A nanobody against a RelE/ParE family toxin

A tryptophan on a helix is the most distinctive residue of this site, its broad ring lying among aliphatic side chains and many acidic ones. The target was a type II toxin-antitoxin system RelE/ParE family toxin from Chitinophagaceae, or possibly one domain of it. Every structure and binding outcome here was inferred by computation, and nothing was measured.

Target sequence: MIYNVVFSDRSRKELEESWAWYEERQYGLGDRFSEAVINVIEQIETDPDKGLSRNTRFREAIVKTFPFLVIYRVDKQDKVIFIHSIFHSNRNPRGKYKV

Starting nanobody: QVQLQESGGGSVQAGGSLTLSCAASGYTSSILTMGWFRQAPGKENEGVAAISLLIGRTTYADSVKGRFTISRDNAKDTVYLRMNSLKPEDTAIYYCASLTRRLGGGPRKVYWGQGTQVTVSS

In silico complex, binder last:
């Protein structure tokens, strides 16, 4: 089944900000981070139900090497994987699902 | 899966400007990077400019830095190459290319447009 992957405004901002933070620490580290996120997106596309189901709407997938989660939902009717957040694991988990 | 259509090529005198467009269609949500390559007669294909569609990072060949600008239209799956201060050595066929994510565990794939001619006369 083929899904469209759509990033929320939140997840785009988080991805850009985290990329910049890592790149400022070390040249090329931001690119390694974004590559790790892309690898998770590819895994989600292959098996959308693999991520841990936290509630009726959202699933979580671990970003390897970096302390982040991809928080997403699957709309099987419209064939969309909606990336809600690229969430830093050290942040308050109450913010995971906020719009 | 992805089709690319270039437009905007043509002839211009040295010092002039052109803007190329590349419209993507098909499974465009899989695209990670779009960019431009060029091939002049008797020369190897060379990367010109690229833009990451996730974070907006742009890269340029040294030969075009400061003269060319790549940008995207988020609403239309279209990238542009604005070419200023054109030189005769910029004469080439310009190809749009896209790199997609891995699908079904396969390799990432590059899709190419058919090319558009840019001719810069002295």
């Amino acid at each position: 089944m083929i899904y469209n992957v759509v990033f929320s405004d939140r997840s785009r901002k988080e991805l850009e900000e985290s990329w910049a933070w890592y790149e400022e620490r070390q040249y090329g580290l931001g690119d390694r981070f974004s590559e790790a996120v892309i690898n998770v997106i590819e895994q989600i596309e292959t098996d959308p139900d693999k991520g841990l189901s936290r509630n009726t709407r959202f699933r979580e997938a671990i970003v390897k090497t970096f302390p982040f989660l991809v928080i997403y939902r699957v709309d099987k009717q419209d064939k969309v994987i909606f990336i809600h957040s690229i969430f830093h694991s050290n942040r308050n988990p109450r913010g995971k699902y906020k719009v | 899966q992805v089709q690319l259509q270039e437009s905007g090529g043509g002839s211009v005198q040295a010092g002039g400007s052109l803007t190329l467009s590349c419209a993507a269609s098909g499974y465009t949500s899989s695209i990670l990077t779009m960019g431009w390559f060029r091939q002049a007669p008797g020369k190897e294909n060379e990367g010109v400019a690229a833009i990451s569609l996730l974070i907006g990072r742009t890269t340029y060949a040294d030969s075009v830095k400061g003269r060319f600008t790549i940008s995207r239209d988020n609403a239309k799956d279209t990238v542009y190459l604005r070419m200023n201060s054109l030189k005769p050595e910029d004469t080439a066929i310009y190809y749009c290319a896209s790199l997609t994510r891995r699908l079904g565990g396969g390799p990432r794939k590059v899709y190419w447009g058919q090319g558009t001619q840019v001719t810069v006369s002295s």

Numbering runs sequentially along each chain, without an antibody scheme. The binder's CDR1 began beside the target's N-terminal residues, CDR2 against the helical surface bearing W19, and CDR3 near target E42 and E45. Each design made replacements in the current lead, initially the starting nanobody, and was compared with it.

The first design made Y27H and S29A in CDR1, where the tyrosine had rested on target I2 and the serine had hydrogen-bonded to target N4. The modelled interface neither improved nor deteriorated. Histidine still covered I2, while alanine only grazed N4, suggesting that the serine's bond was dispensable or its loss was offset.

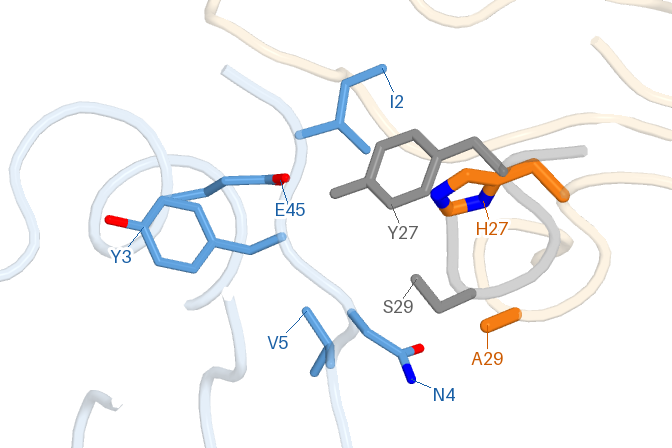
Y27H and S29A near target I2 and N4, with old side chains gray, new ones orange and target residues blue. Dashes in these pictures mark polar contacts in a single prediction; the description keeps to bonds found in a majority of the models.

Y27Q changed the same tyrosine, alongside L103V in CDR3, where leucine had skimmed target E45. The modelled interface improved, and this became the current lead. Both new residues lay against target I2, binder R57 reached target Y27, and binder R101 bonded to the target's Y3 backbone. Valine's added nonpolar contact may have helped, though neither replacement was tested alone.

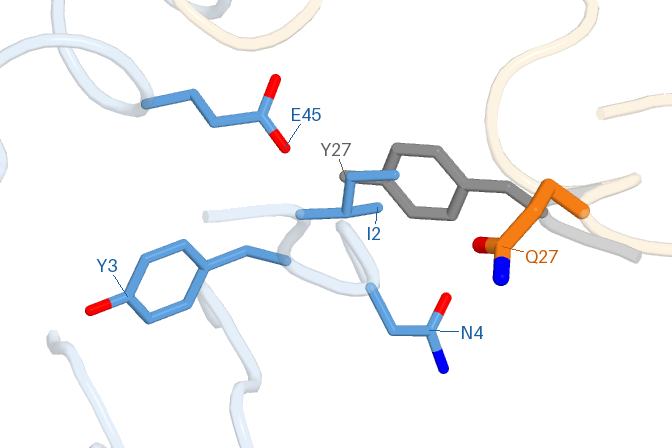
Y27Q beside target I2, Y3 and N4.

L32S, R101L and V103S altered residues touching target I38, the Y3/E42/E45 group and I2, respectively. By the model, this design was far less likely to bind. It had no reliable placement, plausibly because a salt bridge to E45 and two nonpolar contacts were removed together.

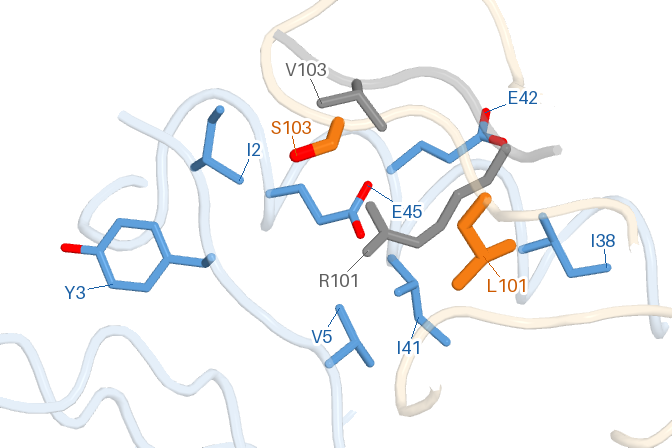
R101L and V103S among target I2, Y3, E42 and E45.

Next came S29N, L32W and I55Y, at positions contacting target N4, I38 and the L15/W19 pair. The modelled interface deteriorated. Tryptophan kept I38 and tyrosine added hydrogen bonds to target W19 and S34, but binder R57 lost target Y27. The larger rings may have nudged CDR2 aside.

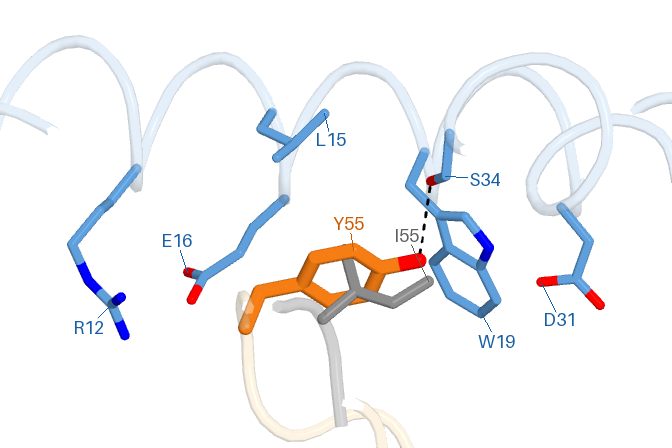
I55Y near target L15, W19 and S34.

S29P and I55P put prolines in place of the serine bonded to target N4 and the isoleucine on target L15 and W19. Binding became less likely, by the model. P55 touched E16 and W19 but missed L15, and binder L54 left target I38. Proline's short, constrained ring probably suited this hydrophobic patch poorly.

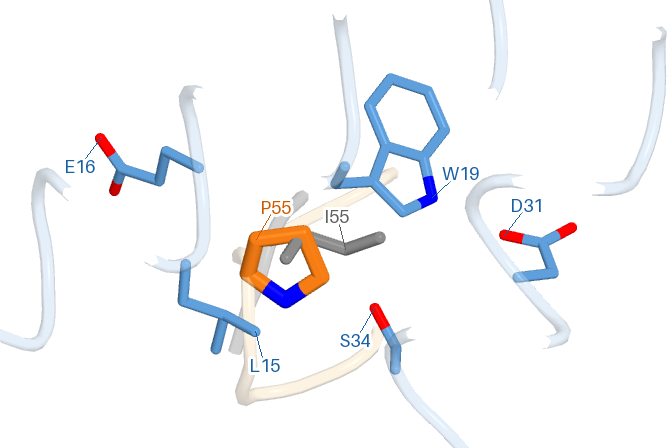
I55P near target L15, E16 and W19.

S29H, R57V and G105Y changed that serine, a glycine at the edge of target T46, and an arginine that lay on target W19 and Y27 while pairing with E23 and D31. The result was a poorer modelled interface. Valine retained only W19, and the tyrosine's new contact with T46 apparently could not offset the losses.

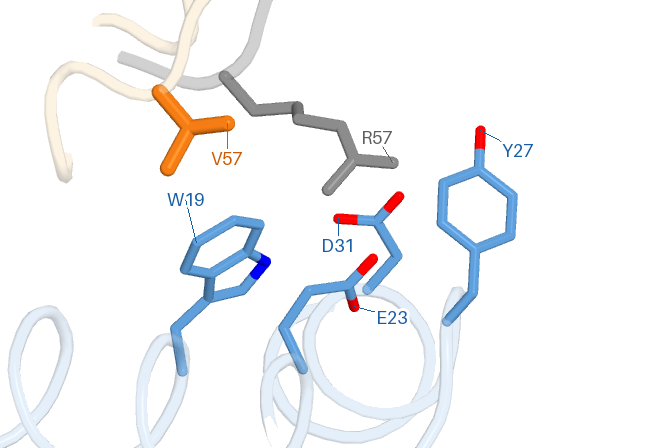
R57V with target W19, E23, Y27 and D31.

R57A changed the same arginine, together with G104D, just beside target E45, and R108Y, where arginine had bridged target E35 and E42 and hydrogen-bonded to N39. The design was less likely to bind, by the model, and its position was uncertain. Removing two positive charges and adding a negative one probably disfavored this acidic surface.

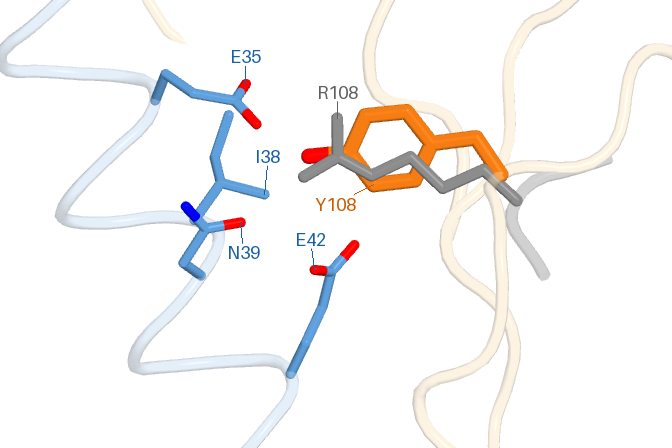
R108Y laid onto the earlier pose, with target E35, N39 and E42.

L54F enlarged the leucine nestled against target F7, L15 and I38, while R101V and R102F replaced arginines paired with target E45 and E42. The modelled interface deteriorated sharply, leaving no dependable arrangement. Lost salt bridges, crowding by phenylalanine, or both could have been responsible.

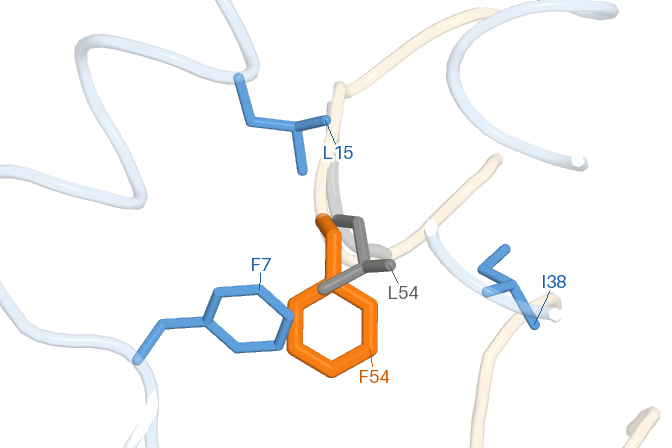
L54F laid onto the earlier pose, with target F7, L15 and I38.

Q27I, S29N and R57H revisited the contacts with target I2, N4 and the W19/E23/Y27/D31 cluster. By the model, binding was about as likely as before. Isoleucine left I2, asparagine lay against N4, and histidine kept only W19. The contacts did not explain this tolerance, but R57's salt bridges were evidently not always required.

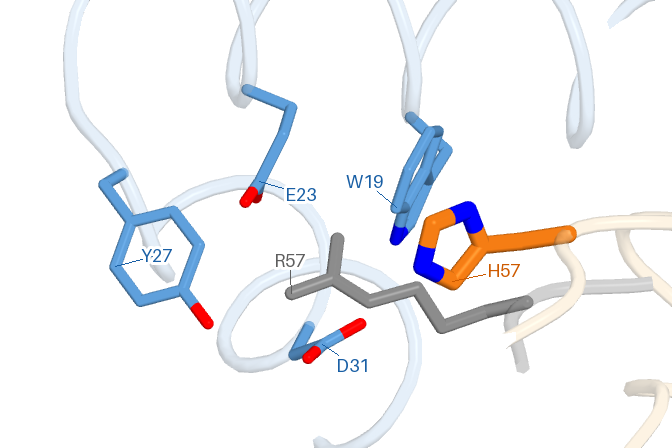
R57H with target W19, E23, Y27 and D31.

S29T altered the partner of target N4, while I55R and R57L moved a positive charge from beside target E23 and D31 to the position on L15 and W19. A much poorer modelled interface followed, without a trustworthy placement. The charge may have been misplaced against hydrophobic side chains.

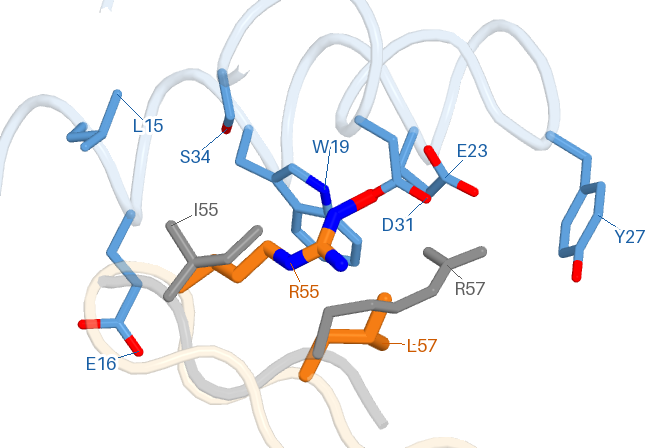
I55R and R57L near target L15, W19, E23 and D31.

S29D, I55M and G104Y replaced residues at target N4, L15/W19 and the fringe of E45. The design became less likely to bind, by the model. Yet aspartate bonded to the target's V5 backbone, methionine covered L15, E16 and W19, and tyrosine engaged M1 and I2. These added contacts left the decline unexplained.

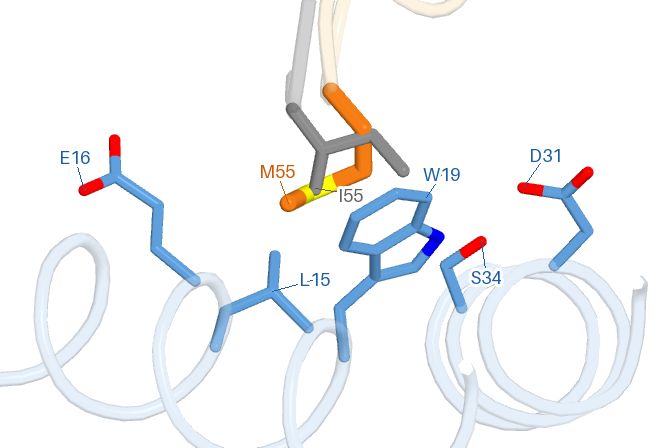
I55M near target L15, E16 and W19.

L32I reshaped the residue on target I38, S52K changed a CDR2 serine without a lasting contact, and G104K changed the glycine near target E45. The modelled interface improved, making this the current lead. Isoleucine kept I38, K104 merely brushed target T46, and K52 formed a salt bridge with target D31. That new charge pair was a plausible contributor, as were added contacts from binder L54 and I55 to target S34 and E16.

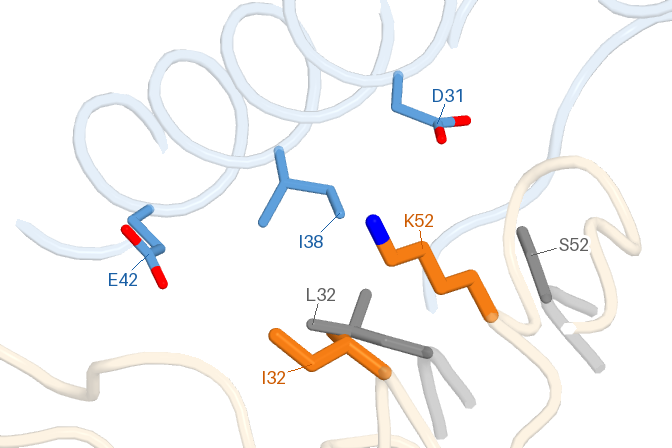
L32I and S52K with target I38 and D31.

I55L, R101K and R108L acted on the partners of target L15/E16/W19, Y3/E42/E45 and E35/N39/E42. Binding was much less likely, by the model, and no convincing complex emerged. Leucine could not reproduce R108's polar contacts, and lysine, though positive, may have lacked R101's reach and hydrogen-bonding range.

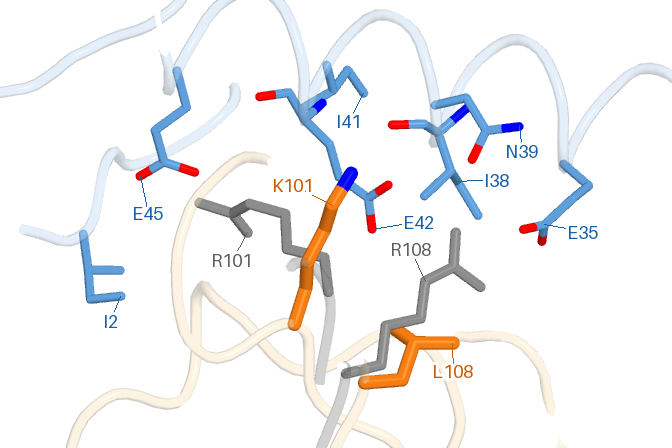
R101K and R108L laid onto the earlier pose, with target E35, E42 and E45.

R57K, K104S and R108H changed the arginine spanning target E23 and D31, the lysine near T46, and the arginine spanning E35 and E42. The modelled interface deteriorated greatly, with no secure placement. Neither lysine nor a mostly neutral histidine has arginine's forked, charged tip, which may have mattered between paired carboxylates.

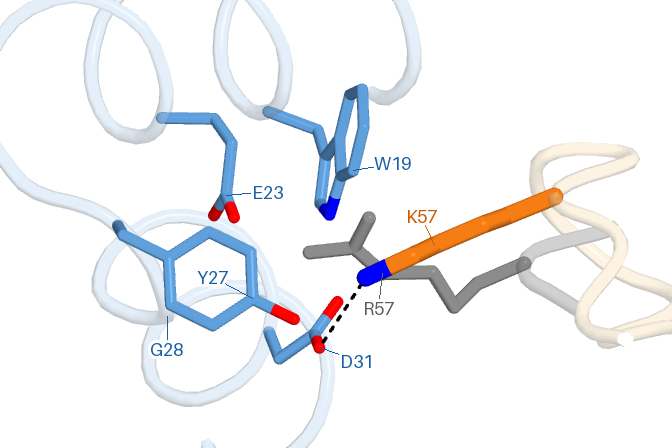
R57K with target W19, E23 and D31.

I32L, V103T and K104S replaced residues on target I38, on I2 and near T46. The modelled interface was essentially unchanged. Leucine and threonine preserved their predecessors' contacts, while serine made no lasting one. This tolerance pointed toward K52 as the main source of the earlier gain, without proving it.

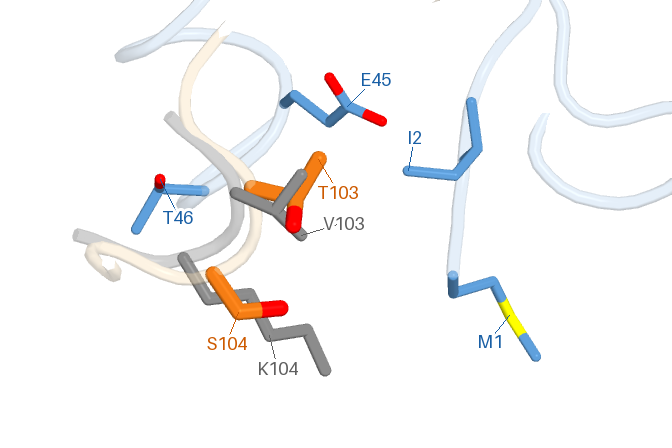
V103T and K104S near target I2 and T46.

R57H, R102K and R108K replaced arginines engaging target W19/E23/Y27/D31, E42 and E35/N39/E42. By the model, the design was far less likely to bind. H57 kept only W19, K102 still held E42 through packing and a backbone bond, and K108 lost contact. Since R57H had once been tolerated, the loss of R108's network was a likely factor.

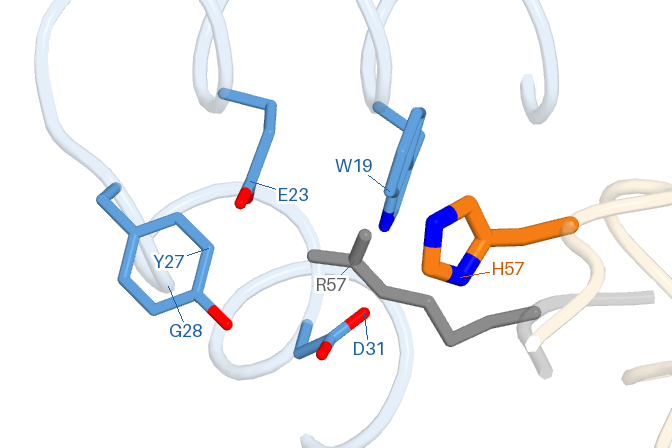
R57H beside target W19, E23, Y27 and D31.

S29M changed a serine now bonded to the target's Y3 backbone, L99K a CDR3 leucine with no regular partner, and K104S the lysine near target T46. Binding became more likely, by the model, and the design became the current lead. Methionine lay across target I2 and N4, and serine hydrogen-bonded with target M1 and E45. K99 made no steady contact. K104S had brought no gain in different company, so methionine's packing or the added charge may have contributed.

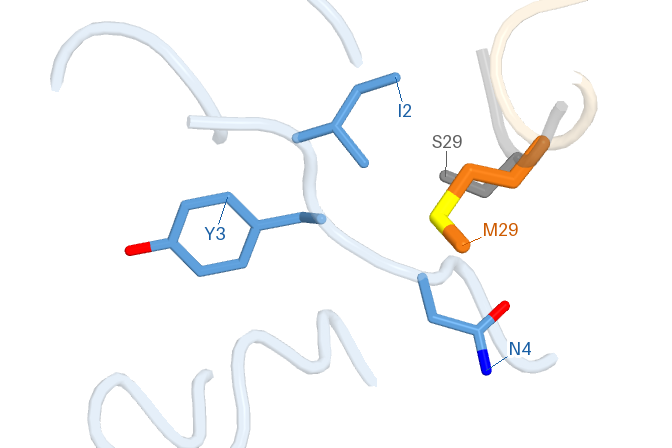
S29M with target I2, Y3 and N4.

Q27F replaced a glutamine now only grazing target I2, and R57K the arginine in the W19/E23/Y27/D31 cluster. The modelled interface deteriorated markedly. Phenylalanine met I2 while binder M29 lost it, and lysine kept W19 and D31 but missed E23 and Y27. Competition for I2, the narrower lysine contact, or both may have been at fault.

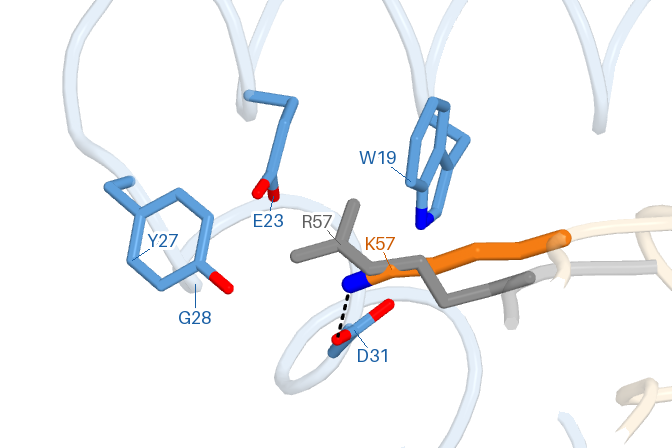
R57K near target W19, E23, Y27 and D31.

Q27L and R57H changed those positions again, joined by R102N, where arginine had formed a salt bridge with target E42. This design was much less likely to bind, by the model, and could not be placed reliably. Losing positive charge from both CDR2 and CDR3 was a plausible cause.

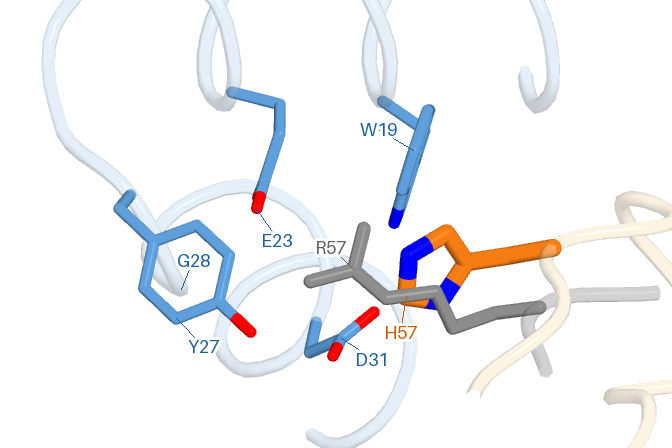
R57H near target W19, E23 and D31.

The best design overall carried Y27Q, S29M, L32I, S52K, L99K, L103V and G104S. Its modelled interface was confidently predicted and far better than the starting one.

Final nanobody: QVQLQESGGGSVQAGGSLTLSCAASGQTMSIITMGWFRQAPGKENEGVAAIKLLIGRTTYADSVKGRFTISRDNAKDTVYLRMNSLKPEDTAIYYCASKTRRVSGGPRKVYWGQGTQVTVSS

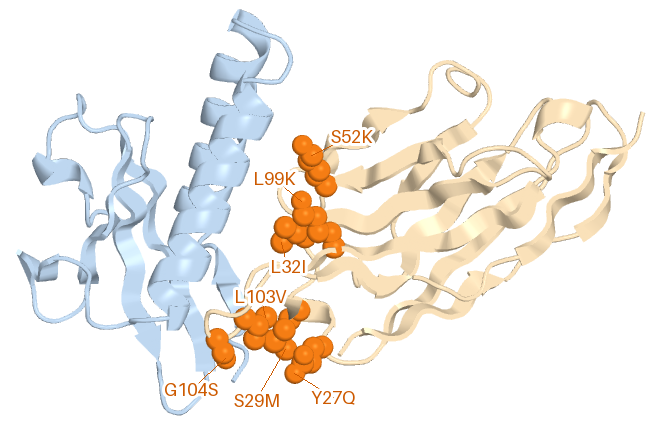
The final complex, with the target pale blue, the binder pale orange and side chains differing from the start as orange spheres.

The predictions favored aliphatic contacts surrounded by positive charge. Binder L54 and I55 covered target F7, L15, W19 and I38, with isoleucine or leucine at position 32 also on I38. Around them, the model favored K52 facing target D31, R57 spanning E23 and D31, R101 at E45, R102 at E42, and R108 between E35 and E42. At the target's N-terminus, the best design used binder M29, V103 and a small, polar S104.

The predictions argued against large rings at binder positions 32 and 54, proline or charge at 55, and above all the removal of several arginines together. Every design replacing R101, R102 or R108 was less likely to bind, by the model, even with lysine, and R57 was replaced without a predicted penalty only once. Because replacements always came in groups, these preferences describe combinations more securely than single residues.